Engineer: What chemical problem does this site pose for an antibody?

Analyst: The target, a putative SPP1-family phage head-tail adaptor from Rhizobiaceae, offers strands bearing aromatic and aliphatic side chains beside loops crowded with arginines and acidic residues. A binder has to accommodate both greasy and charged surfaces. All structures and outcomes here come from prediction and may not reflect real binding.

Engineer: The target sequence is: MRTDTIDPGRMTARMELERPVDTPDGQGGISRAFVSAGALWTLIEPRVALITERAGEKIEHLEHDVWIRHRTDVSVGMRFRKGARLLAILSAFDPDESRRYLVCRCRETLR

The starting antibody Fv is: VH: QVQLVQSGSELKKPGASVRISCKASGYTFTKYTLNWVRQAPGQGLEWMGWINPENGKQTYAQAFTGRFVFSLDTSVNTAYLQINSLEAGDTAVYYCAREDHNYEEPETYWGQGTLVTVSS VL: QSALTQPPSASGSPGQSVTISCTGTSSDIGGFNFVSWYQQHPGSAPKLIIYEVDQRPSGVPDRFSGSKSGNTASLTVSGLQAEDEADYYCSSLTKDLQDVFGGGTKLTVL

Predicted complex (target, then binder):
């Protein structure tokens, strides 16, 4: 289990939570857009830099734990946005089951 | 809607025990954690801890480990605070409270408070 | 003793602004943006007036505002009115996932 202790002084940011909206594109596929689910304060804890390869190119990802106040409307496929910075939500959990906060494991793709 | 109704005031002697109830209505009891908060006369608020009605998990602030016991009866949507071996310093108003962190307009819901007076 | 330090009292005349401070450490105020302010009138339970440092719940007048710098959070009450006379408490999440309150500030409207 991840430790419940947070390192003080980690970066905080006011970010937009966004929900995906998929619509048919008229050709058998989908067009994905995002709509706001509101702005909130986040505490971003960096975890790891990962490198993946696709077609011989290396793609760098940063993973973060993002702490927010507890809410039930957060799910995989949502993301946090601040300007061009996007943090895709991979999972979310309540670390001590107090229903006071939520930890979102997020991925940020650099390129 | 959301209401937390606490039991009435208590007058007790040192060494006795008291049990304060907090009956919830207007929401699904097991979906929200309840906090207990103490306020001694003329003093500020002290967070005592929380209990999660879904699974019974609970945490006490350091000052409240030992004589203070949280419990539940989910069949009647009620949380309890029991205080054992009462001391004069336990004289206070005790609140149960629920936070609503799960939408754009959060609220806190508080019981009306229960005064416990410990006097010989 | 409170984990968060507030002045025991503050005062202002109607129409003025008053700022109440709440000082903690890097393990609470300085570590998260989970800082709240509560208003409590005599004989009543506390009422949430600021959450997440600077956000107001619906129904709270916009003359209440919050901020934070380093390890100190602040509540500003502008355009003071008689009904603002109350006790004000800050609270914060700690790094150990505890909640802590300030000692409270009695605001007097002169």
């Amino acid at each position: 289990m991840r430790t419940d202790t947070i390192d003080p002084g980690r970066m905080t940011a006011r970010m937009e939570l966004e929900r995906p909206v998929d619509t048919p594109d008229g050709q058998g596929g989908i067009s994905r857009a995002f709509v706001s689910a509101g702005a909130l304060w986040t505490l971003i804890e960096p975890r790891v830099a990962l490198i993946t390869e696709r077609a011989g190119e290396k793609i760098e990802h940063l993973e973060h734990d993002v702490w927010i106040r507890h809410r039930t409307d957060v799910s995989v496929g949502m993301r946090f946005r601040k300007g061009a910075r996007l943090l895709a939500i991979l999972s979310a959990f309540d670390p001590d089951e107090s229903r006071r906060y939520l930890v979102c494991r997020c991925r940020e793709t650099l390129r | 809607q959301v209401q937390l109704v606490q039991s009435g005031s208590e007058l007790k002697k040192p060494g006795a025990s008291v049990r304060i109830s907090c009956k919830a209505s207007g929401y699904t009891f097991t979906k929200y954690t309840l906090n207990w908060v103490r306020q001694a006369p003329g003093q500020g608020l002290e967070w005592m801890g929380w209990i999660n009605p879904e699974n019974g998990k609970q945490t006490y602030a350091q000052a409240f480990t030992g004589r203070f016991v949280f419990s539940l009866d989910t069949s009647v949507n009620t949380a309890y605070l029991q205080i054992n071996s009462l001391e004069a310093g336990d004289t206070a108003v005790y609140y149960c409270a629920r936070e609503d962190h799960n939408y754009e307009e959060p609220e806190t819901y508080w019981g009306q408070g229960t005064l416990v007076t410990v006097s010989s | 003793q409170s984990a968060l330090t507030q002045p025991p009292s503050a005062s202002g005349s109607p129409g003025q602004s008053v700022t109440i401070s709440c000082t903690g450490t890097s393990s609470d105020i300085g570590g998260f943006n989970f800082v709240s302010w509560y208003q409590q009138h005599p004989g009543s339970a506390p009422k949430l007036i600021i959450y997440e440092v600077d956000q107001r719940p619906s129904g709270v007048p916009d003359r209440f505002s919050g901020s934070k710098s380093g390890n100190t959070a602040s509540l500003t009450v502008s355009g003071l009115q008689a009904e603002d006379e109350a006790d004000y408490y800050c609270s914060s999440l700690t790094k150990d996932l505890q909640d802590v309150f300030g000692g409270g500030t009695k605001l007097t409207v002169l």

Analyst: Binder residues carry HC for heavy chain or LC for light chain, and unprefixed residues are the target's. Numbering runs sequentially along each chain. Each design is compared with the baseline, the best so far.

Engineer: HC T30 hydrogen-bonds to R99 through its backbone, and HC D100 grazes R69. With HC T30D/D100Y, is binding tightened or loosened?

Analyst: Seemingly neither, in the prediction. The tyrosine lies against R69 and hydrogen-bonds to it, while the aspartate only brushes R99. Gain and loss may cancel, so the baseline stays.

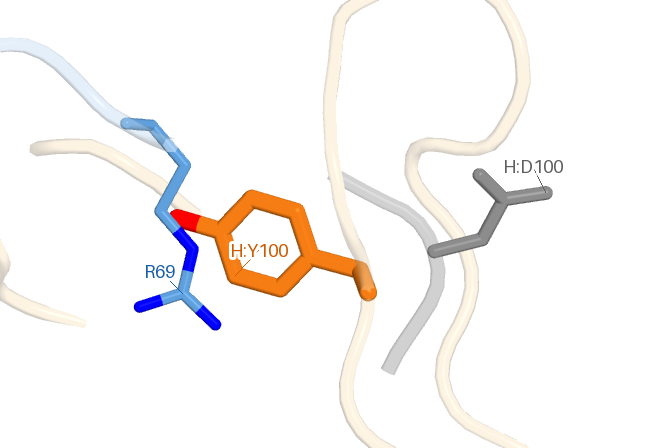
HC D100Y beside R69, with the old side chain gray, the new one orange and the target blue. The close-ups each come from a single predicted structure, whose polar contacts are dashed; only those that persist from model to model count as bonds in the text.

Engineer: HC N35 has no steady target contact. Suppose HC N35D were introduced. What would happen to binding?

Analyst: Probably little predicted change. The aspartate finds no partner either, so its charge likely goes unused.

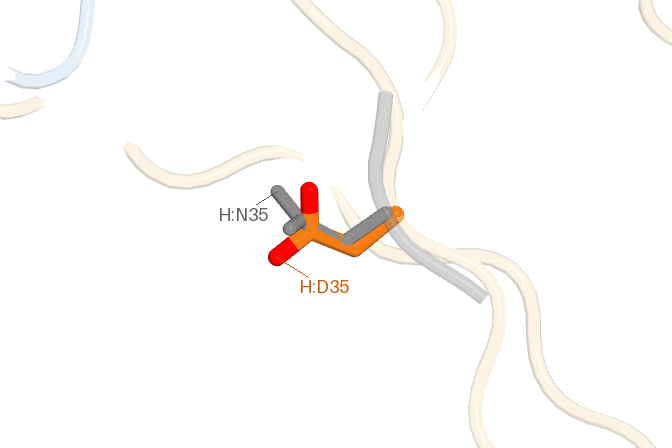
HC N35D, with no target residue close enough to draw.

Engineer: HC D100 grazes R69, and LC S27 makes no lasting contact. Tell me plainly whether HC D100Q/LC S27V helps or harms.

Analyst: Neither, as modelled. The glutamine still only grazes R69, and the valine stays off the target. HC E104 comes near the like-charged D73, at no evident net cost.

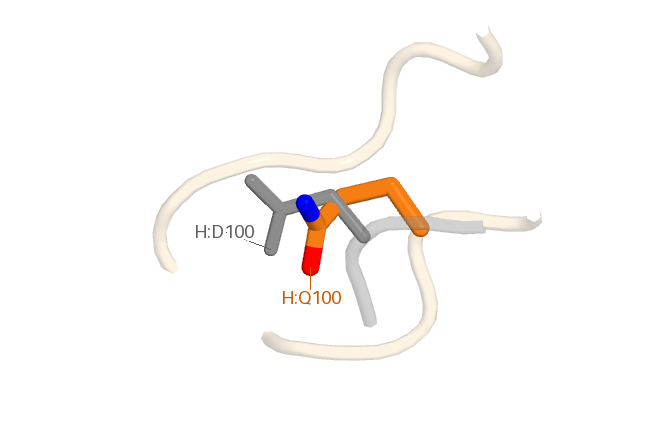
HC D100Q, with no target residue near enough to show.

Engineer: LC K95 rests against T5. Does LC K95R tighten or loosen binding?

Analyst: Neither, by the look of the model. The arginine packs against R10, but repulsion between their positive charges may offset that contact.

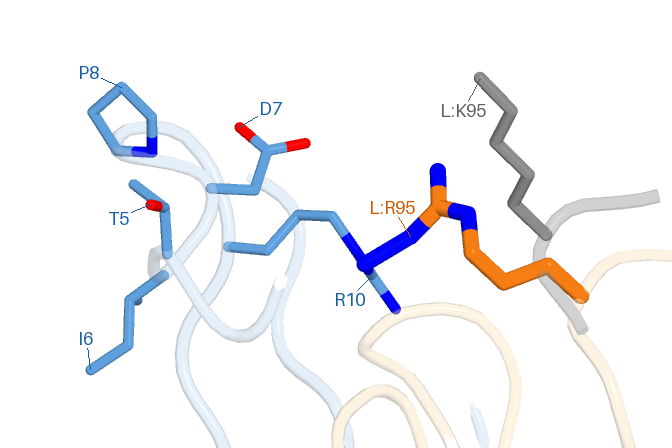
LC K95R with T5, I6, D7, P8 and R10.

Engineer: Suppose that lysine beside T5 became neutral, with LC K95Q. What would happen?

Analyst: Little change is expected. The glutamine skims T5 and I6, and LC L97 loses its backbone hydrogen bond to R100. With lysine, arginine and glutamine faring alike, this position seems to contribute little.

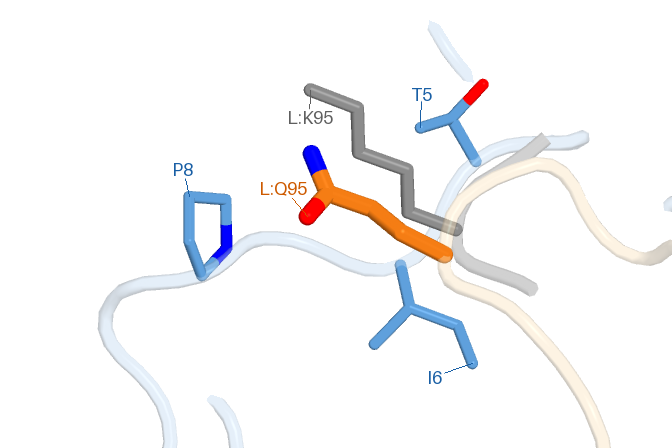
LC K95Q with T5, I6 and P8.

Engineer: LC D99 forms a salt bridge with R100. Does LC D99G help or harm?

Analyst: It harms predicted binding. No reliable bound arrangement emerges, so new contacts can't be described. Glycine removes the carboxylate that pairs with R100 and may also loosen the loop. The aspartate stays.

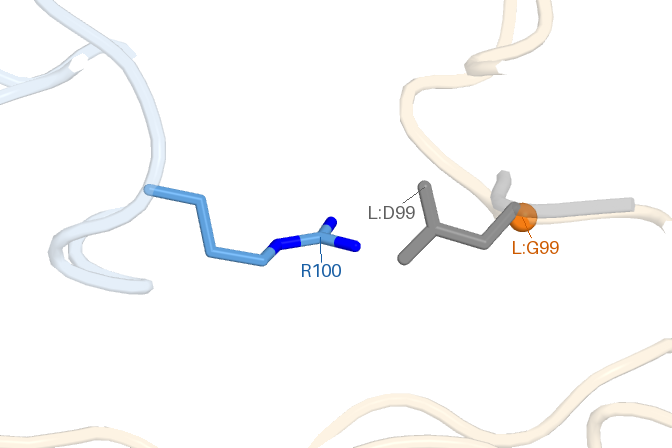
LC D99G beside R100.

Engineer: HC E104 has no steady contact, and LC L93 packs against Y101. With HC E104L/LC L93T, is binding tighter or looser?

Analyst: Seemingly neither, as computed. The new leucine makes no lasting contact, while the threonine keeps the packing on Y101 and adds a hydrogen bond. That bond may only repay the cost of shedding water.

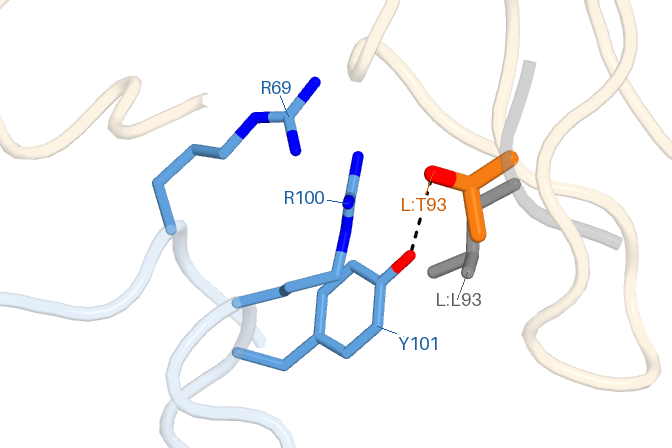
LC L93T with R69, R100 and Y101.

Engineer: LC G31 only brushes L43. Suppose LC G31F were introduced. What would binding do?

Analyst: It would likely improve, the model says. The ring lies against R10 and L43, while HC Y103 gains contact with G38 and LC L97 leaves D96. A side chain here may cover exposed surface or steady a loop that glycine leaves flexible. This becomes the baseline.

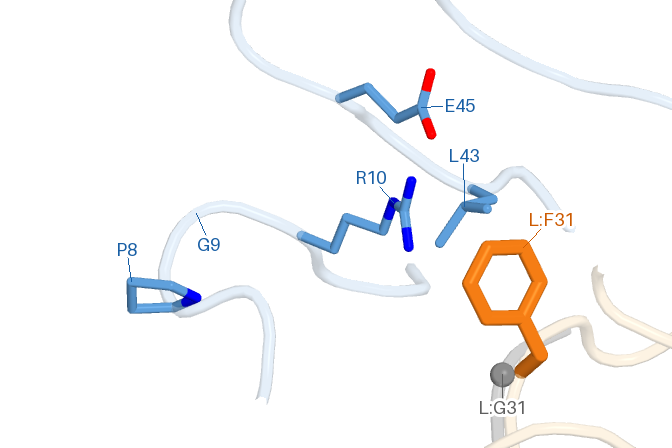
LC G31F with P8, G9, R10, L43 and E45.

Engineer: LC D54 now makes only glancing contact with W41. Plainly, does LC D54I help or harm?

Analyst: Neither, in the prediction. The isoleucine leans on R14, and HC W50 picks up E97. These contacts seem too peripheral to matter, so the aspartate stays.

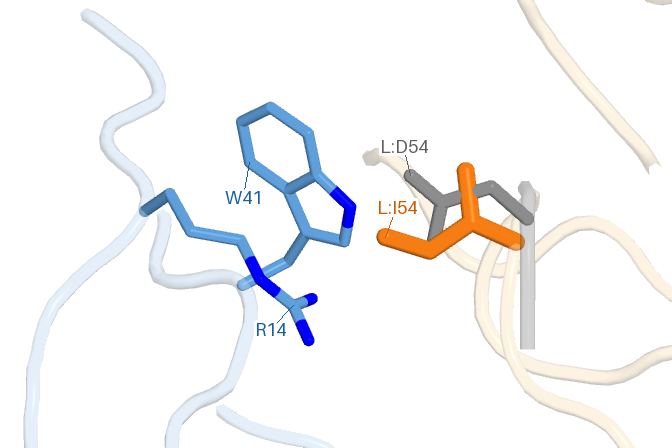
LC D54I with R14 and W41.

Engineer: HC N102 has no steady partner, and LC V53 grazes W41. With HC N102K/LC V53I, is binding tightened or loosened?

Analyst: Tightened, by the look of the model, and both carry forward. The longer isoleucine packs against W41, while the lysine has no steady contact. HC Y103 trades G38 for D73 and a backbone hydrogen bond to R71, and HC W50 meets E97. HC E54 loses its packing on R99, and LC E52 a backbone hydrogen bond to W41. Better hydrophobic fit and a shifted HC loop are both plausible causes, and neither substitution can be credited alone.

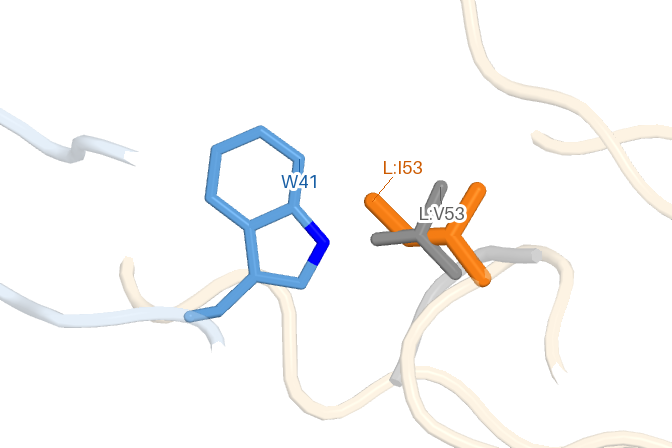
LC V53I beside W41.

Engineer: LC E52 forms salt bridges with R14 and R69, packs against W41 and R69, and hydrogen-bonds to the W41 backbone. What would LC E52N do?

Analyst: Predicted binding would weaken greatly. The asparagine manages only a hydrogen bond to R69. LC N33 gains contact with T12, but HC Y103 loses its bond to R71. A shorter, neutral amide probably cannot replace a carboxylate between arginines, so the glutamate stays.

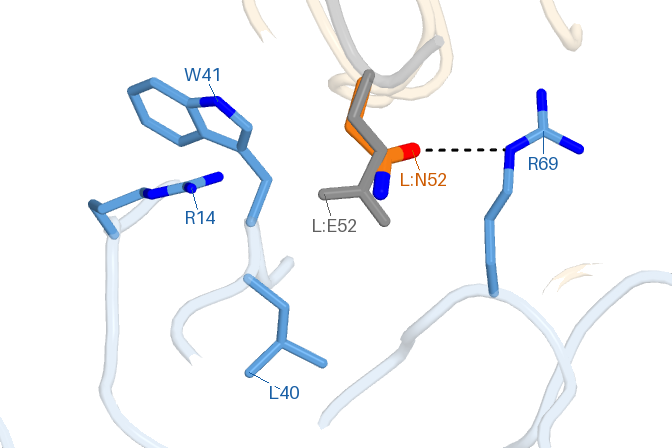
LC E52N with R14, L40, W41 and R69.

Engineer: HC H101 packs against R69 and hydrogen-bonds to it. Tell me whether HC H101R helps or harms.

Analyst: Neither, as modelled. The arginine lies against R71 and bonds to T72, backbone to backbone. HC T33 gains packing on R99 and LC F34 on W41, while LC E52 loses its packing on W41 and R69. Those losses and repulsion from R71 may cancel the gains.

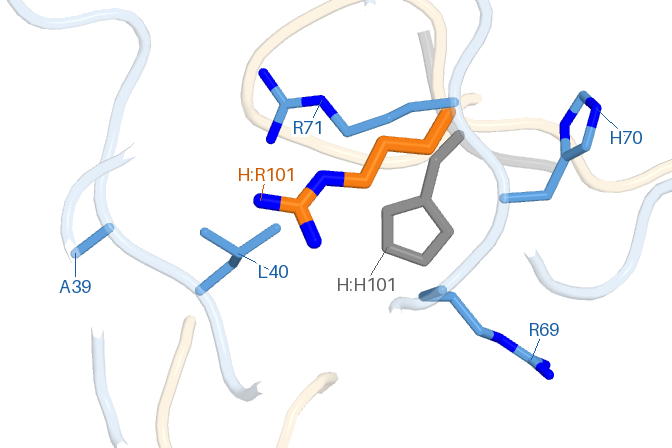
HC H101R with A39, L40, R69, H70 and R71.

Engineer: HC Y103 rests on D73, and its backbone hydrogen-bonds to R71. Does HC Y103G tighten or loosen binding?

Analyst: It tightens it, according to the prediction, and becomes the baseline. Glycine gives up D73 but keeps the R71 bond, which needs no side chain. HC H101 gains a backbone bond with T72, and HC T33 packs against R99. Less bulk and more backbone freedom may let the loop settle more comfortably.

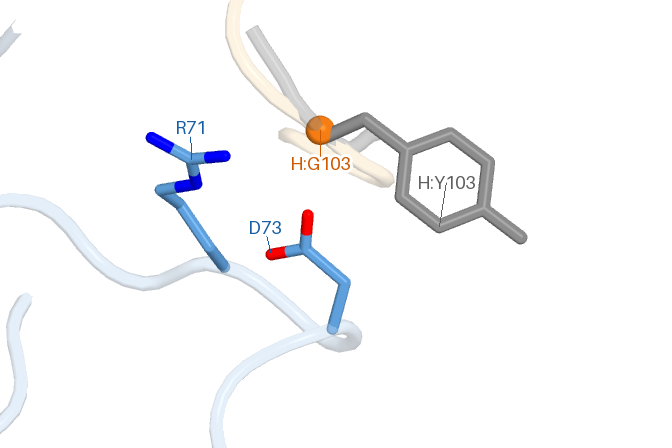
HC Y103G with R71 and D73.

Engineer: LC F32 packs against L43 and W67. Suppose LC F32L were introduced. What would happen?

Analyst: Binding is expected to weaken sharply. Leucine keeps L43 but loses W67, while HC T33 loses R99 and HC G103 its bond to R71. The smaller side chain probably underfills this spot, unsettling the wider interface.

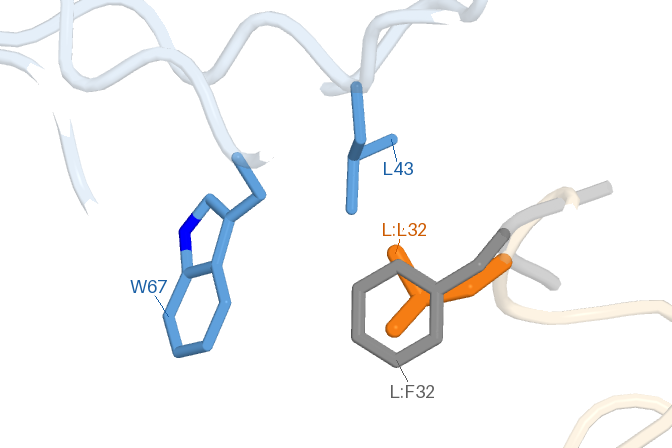
LC F32L with L43 and W67.

Engineer: And does LC F32W, at that same contact with L43 and W67, help or harm?

Analyst: It harms predicted binding, also severely. Tryptophan touches both residues, LC F34 gains packing on Y101, and LC Q55 hydrogen-bonds to R14, though HC T33 again loses R99. These contacts don't explain so large a drop. The spot may need phenylalanine's particular size and shape, and it stays.

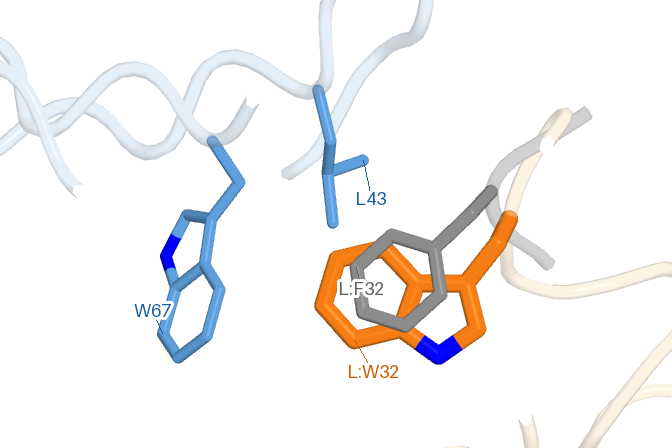
LC F32W with L43 and W67.

Engineer: LC F31 lies against R10 and L43. With LC F31T, is binding tightened or loosened?

Analyst: Seemingly neither, in the model. Threonine only skims T12 and L43, and HC H101 gains a hydrogen bond to R69. The ring looks dispensable in this baseline, so its earlier benefit may have come from replacing a flexible glycine. The baseline keeps phenylalanine.

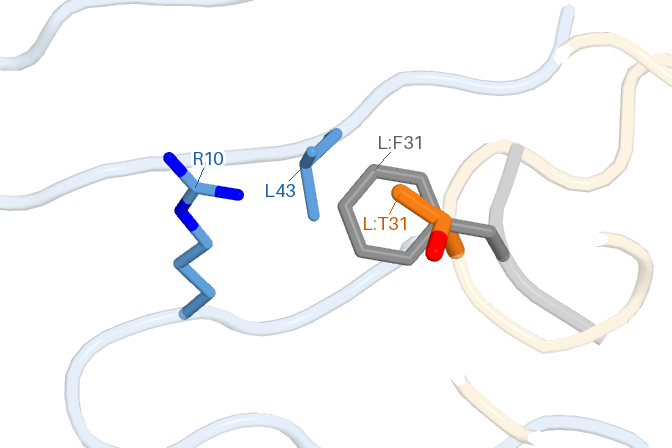
LC F31T with R10 and L43.

Engineer: HC Y32 grazes R99. What would HC Y32K do to binding?

Analyst: It would probably weaken, going by the prediction. Lysine also only grazes R99, but the backbone bonds from HC H101 to T72 and HC G103 to R71 disappear. The tyrosine may brace that loop, and a positive charge near R99 may be unwelcome. The tyrosine stays.

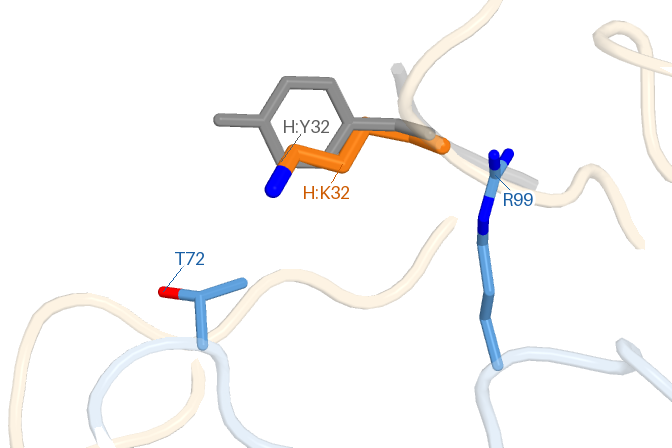
HC Y32K with T72 and R99.

Engineer: Which design is best overall?

Analyst: The one carrying HC N102K/Y103G and LC G31F/V53I. It is predicted to bind far better than the start, with a confidently modelled interface. Its sequence is: VH: QVQLVQSGSELKKPGASVRISCKASGYTFTKYTLNWVRQAPGQGLEWMGWINPENGKQTYAQAFTGRFVFSLDTSVNTAYLQINSLEAGDTAVYYCAREDHKGEEPETYWGQGTLVTVSS VL: QSALTQPPSASGSPGQSVTISCTGTSSDIGFFNFVSWYQQHPGSAPKLIIYEIDQRPSGVPDRFSGSKSGNTASLTVSGLQAEDEADYYCSSLTKDLQDVFGGGTKLTVL

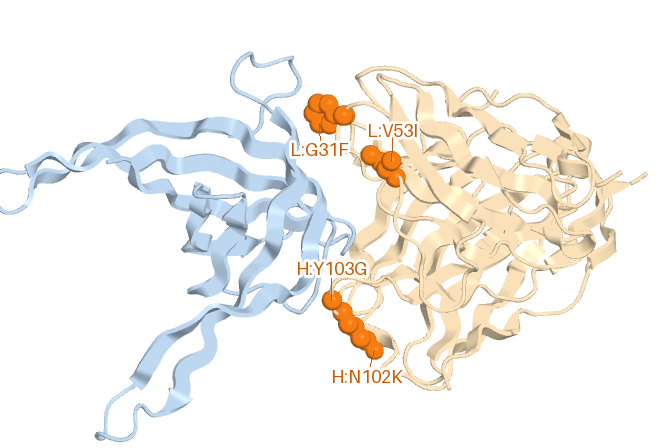
The final complex, with the target pale blue, the binder pale orange and the changed side chains as orange spheres.

Engineer: What does this target want from a binder?

Analyst: The predictions favor acidic side chains facing its arginines, at LC E52 by R14 and LC D99 by R100, and phenylalanine at LC 32 against L43 and W67. They also favor a side chain over glycine at LC 31, and glycine at HC 103, where the backbone binds R71. LC I53 against W41 and HC K102 are supported only as a pair.

HC T33, W50, N52, E54, N55 and K57 hold the loop from D96 to R99, while LC F34 and L97 cover W41, R69, W67 and Y101, though these positions are untested.

The predictions argue against removing the LC E52 or D99 carboxylates, resizing LC F32, or putting lysine at HC 32. Extra contacts at the rim, or arginines placed beside the target's own, bring no expected gain.